The target is a potassium channel tetramerisation-type BTB domain-containing protein from Amniota, possibly a single domain of it.

Target sequence: GPVTLNVGGTVYATTLETLTRFPDSMLGAMFRGRPLPPPDPLGRFFIDRDGKAFRYVLNFLRFGRLDLP

Starting minibinder: MDFDFLKELFEDVIDFFLGPKDKRYKGKSKSIKAALIKILVQLAIYIVKRNGEVSEDEIREIVEALFDLKDIDEEEKEKLEKKVIKEIKKYSQ

Computed backbone of the complex, before any changes:
Amino acid sequence: GPVTLNVGGTVYATTLETLTRFPDSMLGAMFRGRPLPPPDPLGRFFIDRDGKAFRYVLNFLRFGRLDLP
Amino acid sequence: MDFDFLKELFEDVIDFFLGPKDKRYKGKSKSIKAALIKILVQLAIYIVKRNGEVSEDEIREIVEALFDLKDIDEEEKEKLEKKVIKEIKKYSQ
């Protein structure tokens, strides 16, 4: 099912499949079935990073390309 | 989108792939190394589209500044730079 992230205040919806596309990456290891940090009251997983550029990271995980404007 | 934003983007991508505390390149899987090279190539192509070209010195600067990797020596850095240059030349031909 869908996974909701809060990356430095910006909310992203994705999937575990996308997040674990590279299982030995930091994101992949974080979500690869070990206990996750508790979500916030809205069910979102917090990542303490600037979220402004994170959309490009997700697009790379999804499609293998940076979709730069 | 300026060069400073692109540098921040690559830093964020590297941190999400390698982690902020462990920037060791040599121990990473082939898939992680290939993804990093692909990301570098895509940034360089984007710079070419905006500026008409990217110099080999600019590629070296990006590799050295954005890949502060603890287990990569100068020979491996040069291999990465050459790989990125080769891929950009394919795009520019």

All structures and changes in binding described here are computed, not measured.

## Variant 1: F17Y and G19L

The binder's Phe17, in helix 1, rests against target Phe22 and Phe60 and shares a backbone hydrogen bond with Met26, which the binder's loop residue Gly19 only grazes. With F17Y and G19L, the binder is predicted to bind far less tightly. No reliable bound structure emerges. The added hydroxyl may suit the aromatic patch poorly, or the loop may need glycine's flexibility.

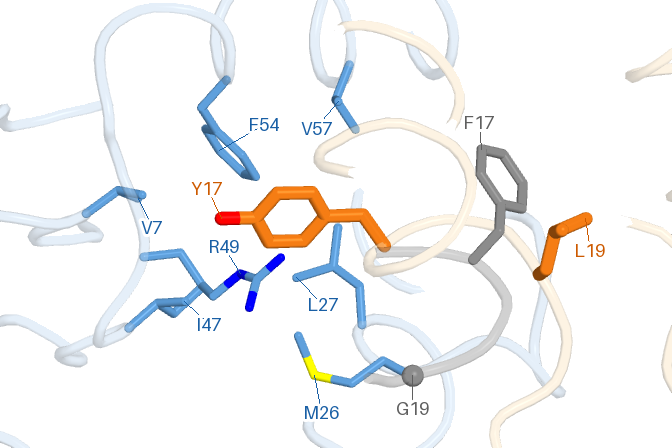
F17Y and G19L near target Met26, Leu27, Arg49 and Phe54, with old side chains gray, new ones orange and target residues blue. Here and below, any dashes link polar atoms that lie close in one sampled model; a bond that most other predictions lack is treated as absent in the text.

## Variant 2: I39R and Q42D

In binder helix 2, Ile39 contacts target Phe60 and Leu66, while Gln42 lies against Arg65 and hydrogen-bonds to the backbone of Gly64 and Leu66. All told, this variant binds much more weakly in the prediction. Its placement is uncertain. Arginine brings charge to a hydrophobic patch, and aspartate is a poor hydrogen-bond donor, so either could be responsible.

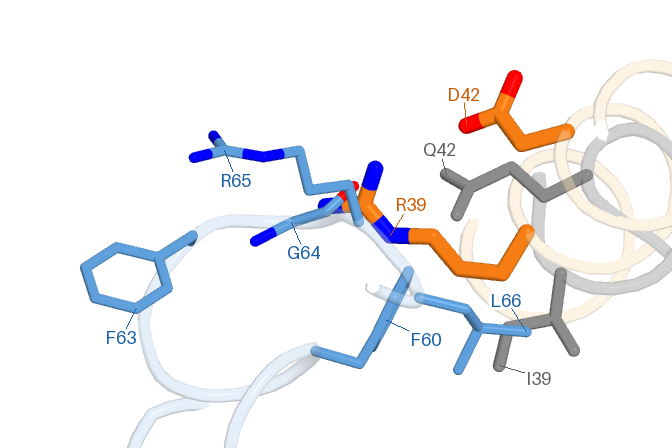
I39R and Q42D, overlaid on the earlier design's pose, beside target Phe60, Gly64, Arg65 and Leu66.

## Variant 3: A35V

Binder Ala35, in helix 2, faces target Phe22 and Phe60. Variant A35V behaves in the model much like the best design so far, still the starting sequence. Valine touches both rings, and binder Ser29 gains contact with target Asp24, but binder Ser31 and Ile32 lose Phe22. The extra bulk seems to redistribute packing without improving it.

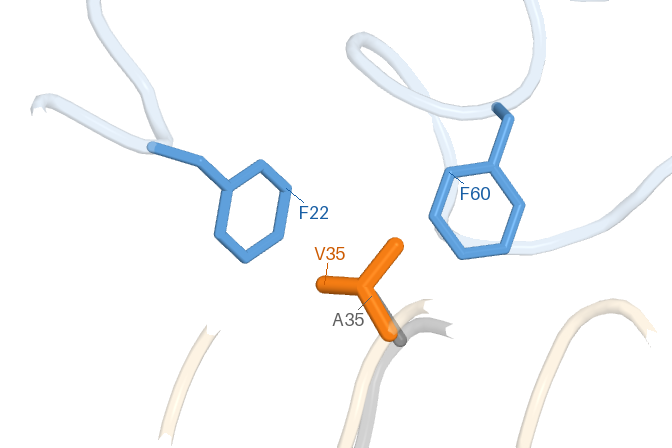
A35V beside target Phe22 and Phe60.

## Variant 4: F16H

Binder Phe16, in helix 1, sits against target Val7, Arg49, Phe54 and Val57. With F16H, predicted binding comes out about equal to the best design so far. Histidine loses Val7, keeps the others and gains a backbone hydrogen bond with target Met26. A smaller, more polar ring is apparently acceptable here.

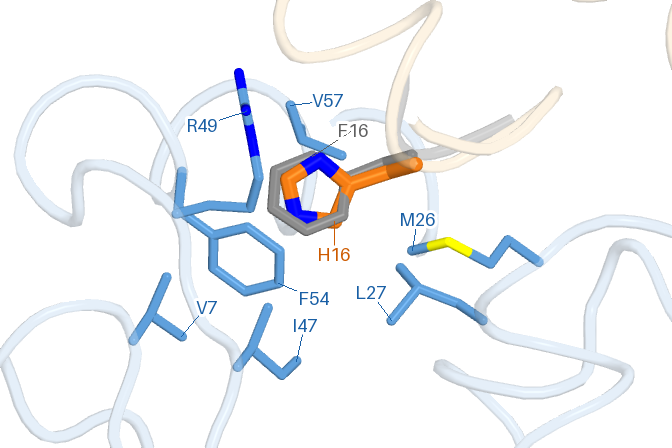
F16H among target Val7, Met26, Arg49, Phe54 and Val57.

## Variant 5: F16Y and Q42H

These replacements change binder Phe16, by target Phe54 and Val57, and Gln42, which bonds to the target's Gly64–Leu66 loop. Together they leave predicted affinity about as it is. Tyr16 gives up Val7 but forms backbone hydrogen bonds with target Met26 and Leu27. His42 loses glutamine's hydrogen bonds and leans on Arg65 and Leu66. Gains and losses may cancel.

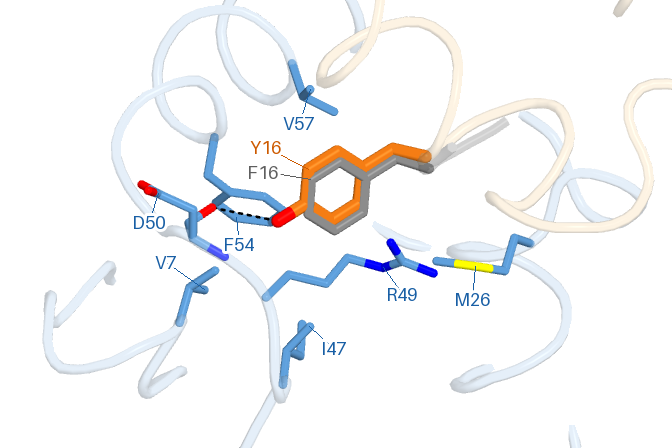
F16Y near target Met26, Arg49, Phe54 and Val57.

## Variant 6: I32V and A35P

Early in binder helix 2, Ile32 touches target Phe22, Asp24 and Ser25, and Ala35 touches Phe22 and Phe60. With I32V and A35P, the modelled binder appears to bind about as tightly. Val32 retains only Ser25, which binder Phe17 now also reaches, while Pro35 keeps both rings. Binder Ser29 loses its hydrogen bond to Asp24, and Ser31 leaves Phe22. This edge of the interface seems forgiving.

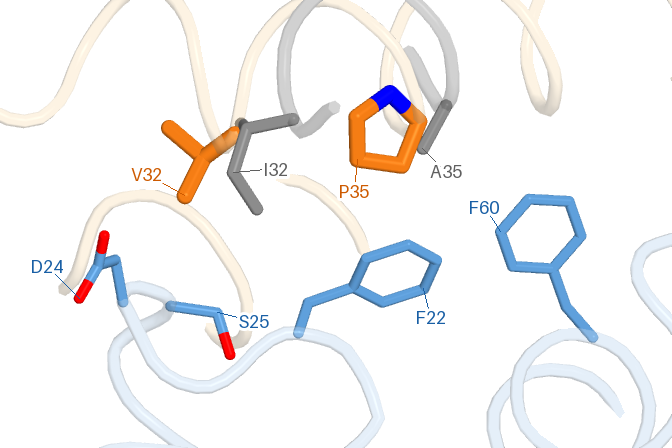
I32V and A35P beside target Phe22, Asp24, Ser25 and Phe60.

## Variant 7: I39Q

Binder Ile39 lies against target Phe60 and Leu66. The I39Q variant is predicted to bind more weakly, and it yields no dependable complex. This lone replacement suggests that the patch needs a hydrophobic partner, probably because a buried amide gives up water without gaining hydrogen bonds.

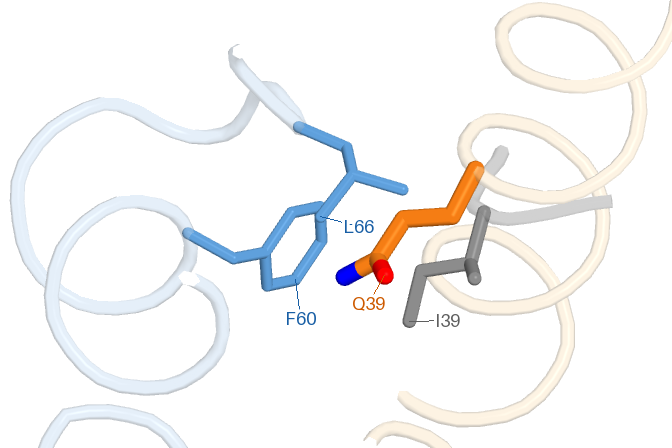
I39Q beside target Phe60 and Leu66.

## Variant 8: F16E and I39S

Binder Phe16 contacts target Val7, Arg49, Phe54 and Val57, and Ile39 contacts Phe60 and Leu66. This variant behaves as a severely compromised binder in the prediction. The model cannot place it with confidence. Another polar residue at 39 is a likely cause, though glutamate among the hydrophobic neighbours of position 16 could contribute.

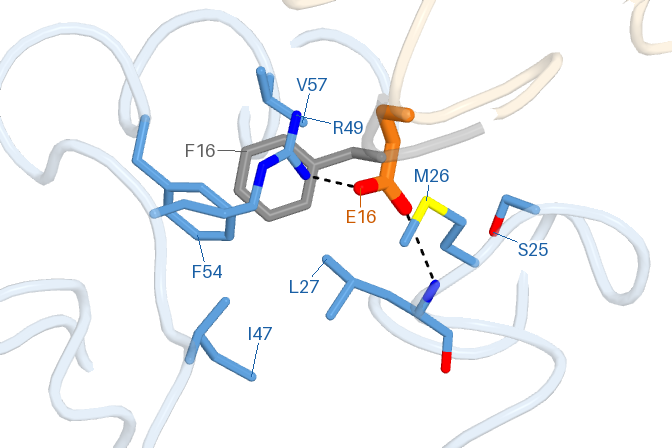
F16E near target Leu27, Arg49, Phe54 and Val57.

## Variant 9: F16Y and Q42R

The replacement of binder Phe16, by target Phe54 and Val57, is now paired with arginine at Gln42, which bonds to the Gly64 and Leu66 backbone. Computed binding comes out weaker than for the best design so far. Tyr16 hydrogen-bonds to the target backbone at Leu27 and Asp50, while Arg42 keeps only packing against Leu66. The contrast with variant 5 points toward Arg42, perhaps repelled by target Arg65.

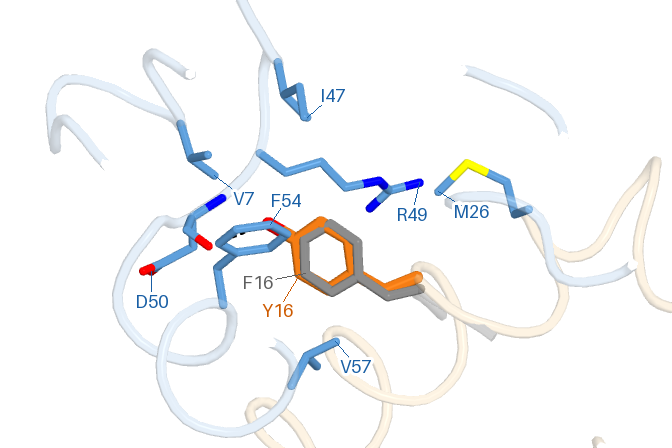
F16Y near target Arg49, Asp50, Phe54 and Val57.

## Variant 10: F16Y

Here only binder Phe16 changes, at its site against target Val7, Arg49, Phe54 and Val57. F16Y leaves predicted affinity essentially as it is. Tyrosine now settles against Leu27 and Val57, with a backbone hydrogen bond to Leu27. Its shifting contacts suggest a loosely defined ring position, and the result further implicates Q42R in variant 9.

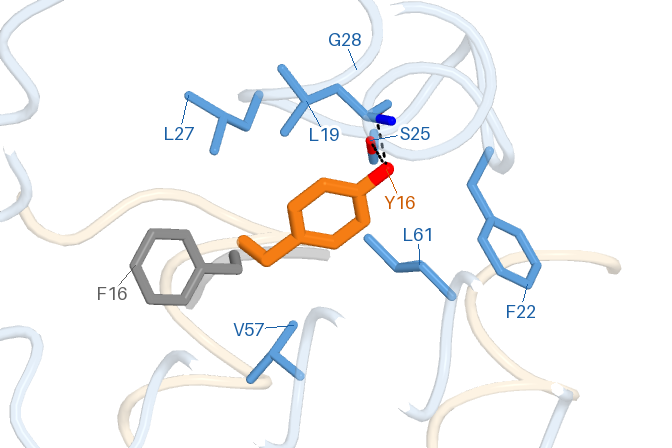
F16Y near target Phe22, Leu27, Val57 and Leu61.

## Variant 11: V13K and A35G

Binder Val13, in helix 1, touches target Val57, and Ala35 touches Phe22 and Phe60. With V13K and A35G, the binder is expected to bind far less tightly. No trustworthy pose results. Lysine may bury a charge against the target's helix, while glycine removes packing and may loosen binder helix 2. Their effects cannot be separated.

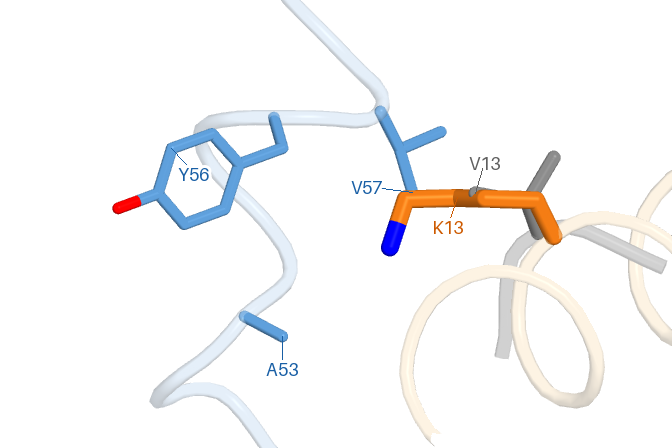
V13K beside target Ala53, Tyr56 and Val57.

## Variant 12: L9N and F17M

In binder helix 1, Leu9 contacts target Ala53 and Tyr56, while Phe17 contacts Phe22, Phe60 and the Met26 backbone. All told, this variant binds little differently in the model. Asn9 keeps only Tyr56, and Met17 keeps both rings but loses the backbone bond. Binder Phe5 and Phe10 pick up target Pro69 and Leu66, respectively, possibly compensating.

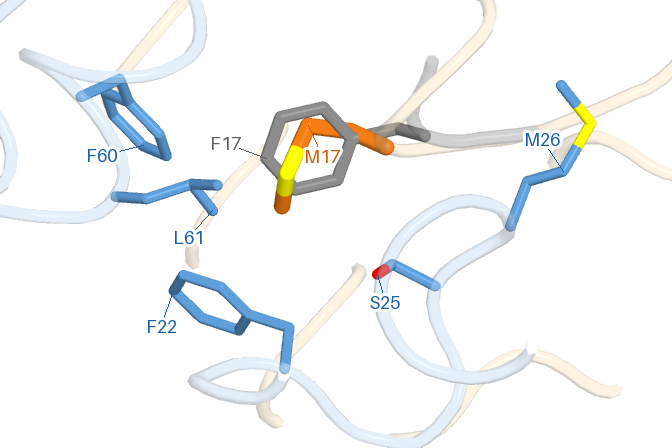
F17M beside target Phe22, Met26 and Phe60.

## Variant 13: I39T and Q42L

Binder Ile39 covers target Phe60 and Leu66, and Gln42 bonds to the neighbouring loop backbone. This variant behaves as a poorer binder in the prediction. Its bound arrangement is unresolved. Threonine keeps isoleucine's branching but is smaller and polar, consistent with the other losses at 39. Leucine's inability to form side-chain hydrogen bonds may also matter.

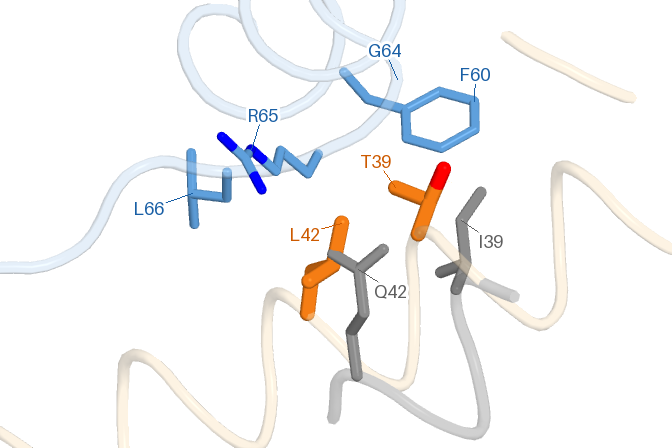
I39T and Q42L beside target Phe60, Gly64, Arg65 and Leu66.

## Variant 14: F5V and F16A

In binder helix 1, Phe5 has no consistent target contact, whereas Phe16 meets Val7, Arg49, Phe54 and Val57. With F5V and F16A, predicted binding comes out stronger than for the best design so far, and both are carried forward.

Val5 also lacks a consistent contact. Ala16 trades the ring's contacts for packing on target Leu27 and backbone hydrogen bonds with Met26 and Leu27. Binder Met1 gains Tyr56, Ser31 loses Phe22, and Glu8 approaches the like-charged Asp50. A small residue at 16 may let the helix seat better, but tyrosine made the same bonds in variant 5 without a gain, and F5V may contribute.

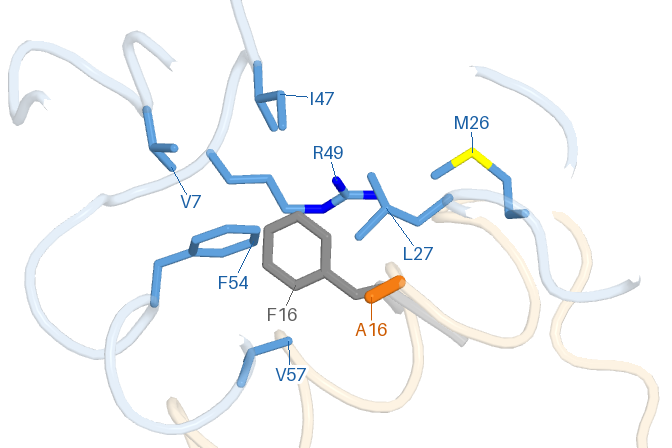
F16A near target Met26, Leu27, Phe54 and Val57.

## Variant 15: E8R and Q42R

Binder Glu8, in helix 1, sits near target Asp50, while Gln42 touches Leu66 and bonds to the Gly64 and Leu66 backbone. These replacements weaken predicted affinity. Arg8 finds no lasting partner, and Arg42 again loses the hydrogen bonds. Among other shifts, binder Asp12 approaches Asp50, Met1 leaves Tyr56 and Leu68, and Ala16 loses its Met26 bond. Q42R is the likelier cause, given variant 9, but is not isolated here.

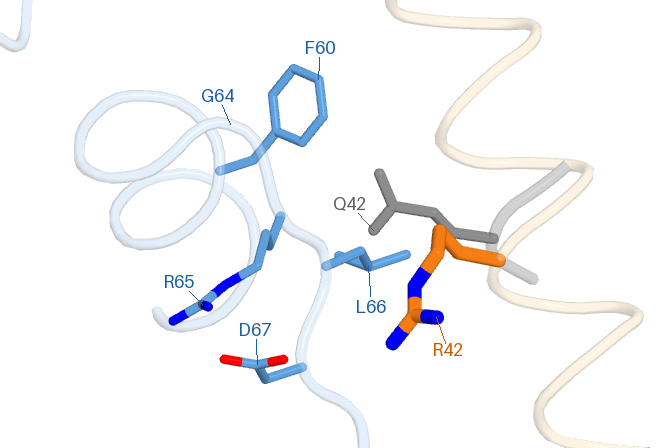
Q42R beside target Gly64, Arg65 and Leu66.

## Variant 16: D15W

Binder Asp15, in helix 1, lies against target Arg49 and forms a salt bridge with it. With D15W, the binder is predicted to bind more tightly, and the replacement is kept. Tryptophan spreads across target Met26, Leu27, Ile47, Arg49 and Phe54. Covering this largely hydrophobic surface probably outweighs the lost salt bridge, and the ring reaches some residues that Phe16 once touched.

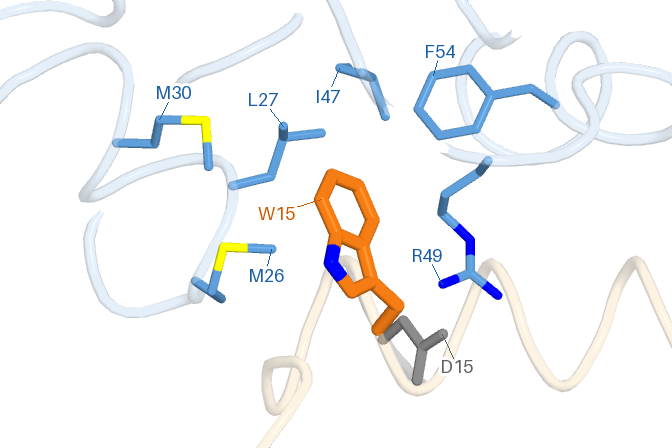
D15W among target Met26, Leu27, Met30, Ile47, Arg49 and Phe54.

## Variant 17: K28L and I32T

The binder's loop residue Lys28 has no regular target contact, while Ile32 touches Phe22, Asp24 and Ser25. All told, this variant is predicted to bind more strongly, and both replacements are kept.

Thr32 preserves those contacts and adds a hydrogen bond to target Asp24, while Leu28 only brushes Asp24 and Ser25. Binder Val5 and Glu8 reach target Lys52, and Glu8 forms a salt bridge with Arg49, although Phe17 loses Phe60 and Gln42 loses its Gly64 bond. Threonine plausibly suits this polar loop, but neither replacement is tested alone.

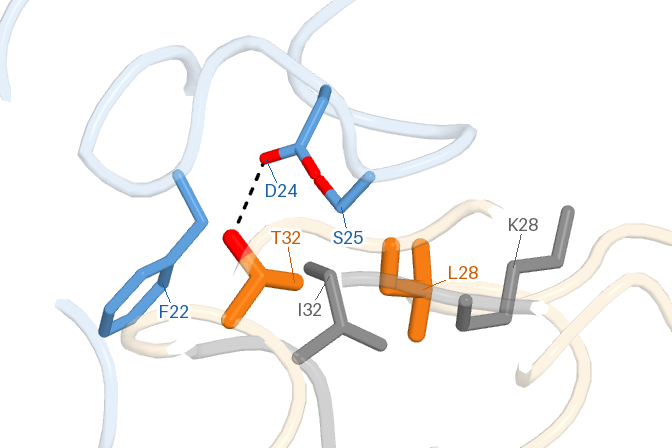
K28L and I32T beside target Phe22, Asp24 and Ser25.

## The final design

The best design overall carries F5V, D15W, F16A, K28L and I32T. It is predicted to bind far more strongly than the starting design, with a confidently modelled interface.

Final sequence: MDFDVLKELFEDVIWAFLGPKDKRYKGLSKSTKAALIKILVQLAIYIVKRNGEVSEDEIREIVEALFDLKDIDEEEKEKLEKKVIKEIKKYSQ

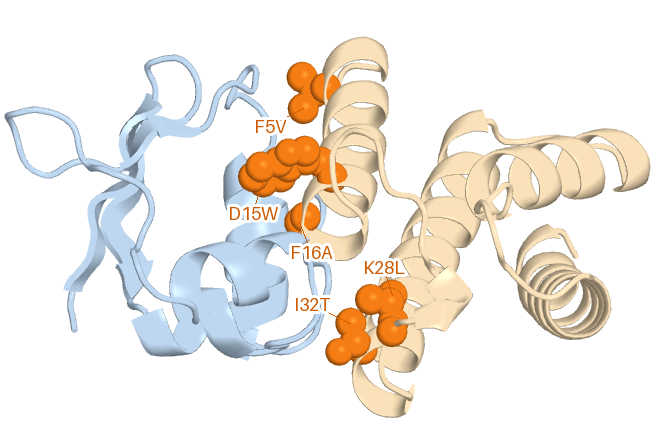
The final complex, with the target pale blue, the binder pale orange and side chains that differ from the start as orange spheres.

## What this target wants

The predictions favor hydrophobic coverage from both binder helices. On helix 1, they favor tryptophan at 15, over the target surface around Met26, Leu27, Ile47 and Phe54. Alanine at 16 accompanies a gain and bonds to the Met26–Leu27 backbone, though histidine and tyrosine are tolerated. Position 17 accepts phenylalanine or methionine against Phe22. Binder Leu9 covers target Ala53 and Tyr56, and Glu8 and Asp12 pair with Arg49.

On helix 2, the predictions favor keeping Ile39 against target Phe60 and Leu66, with alanine, valine or proline at 35. Around these, Thr32 bonds to target Asp24, while Lys38, Gln42 and Tyr46 bond to the target backbone from Gly64 to Pro69.

The clearest thing to avoid is a polar or charged residue at 39, followed by arginine at 42. The pairs F17Y with G19L and V13K with A35G are also strongly disfavored in the predictions, though the responsible replacement in each remains unknown.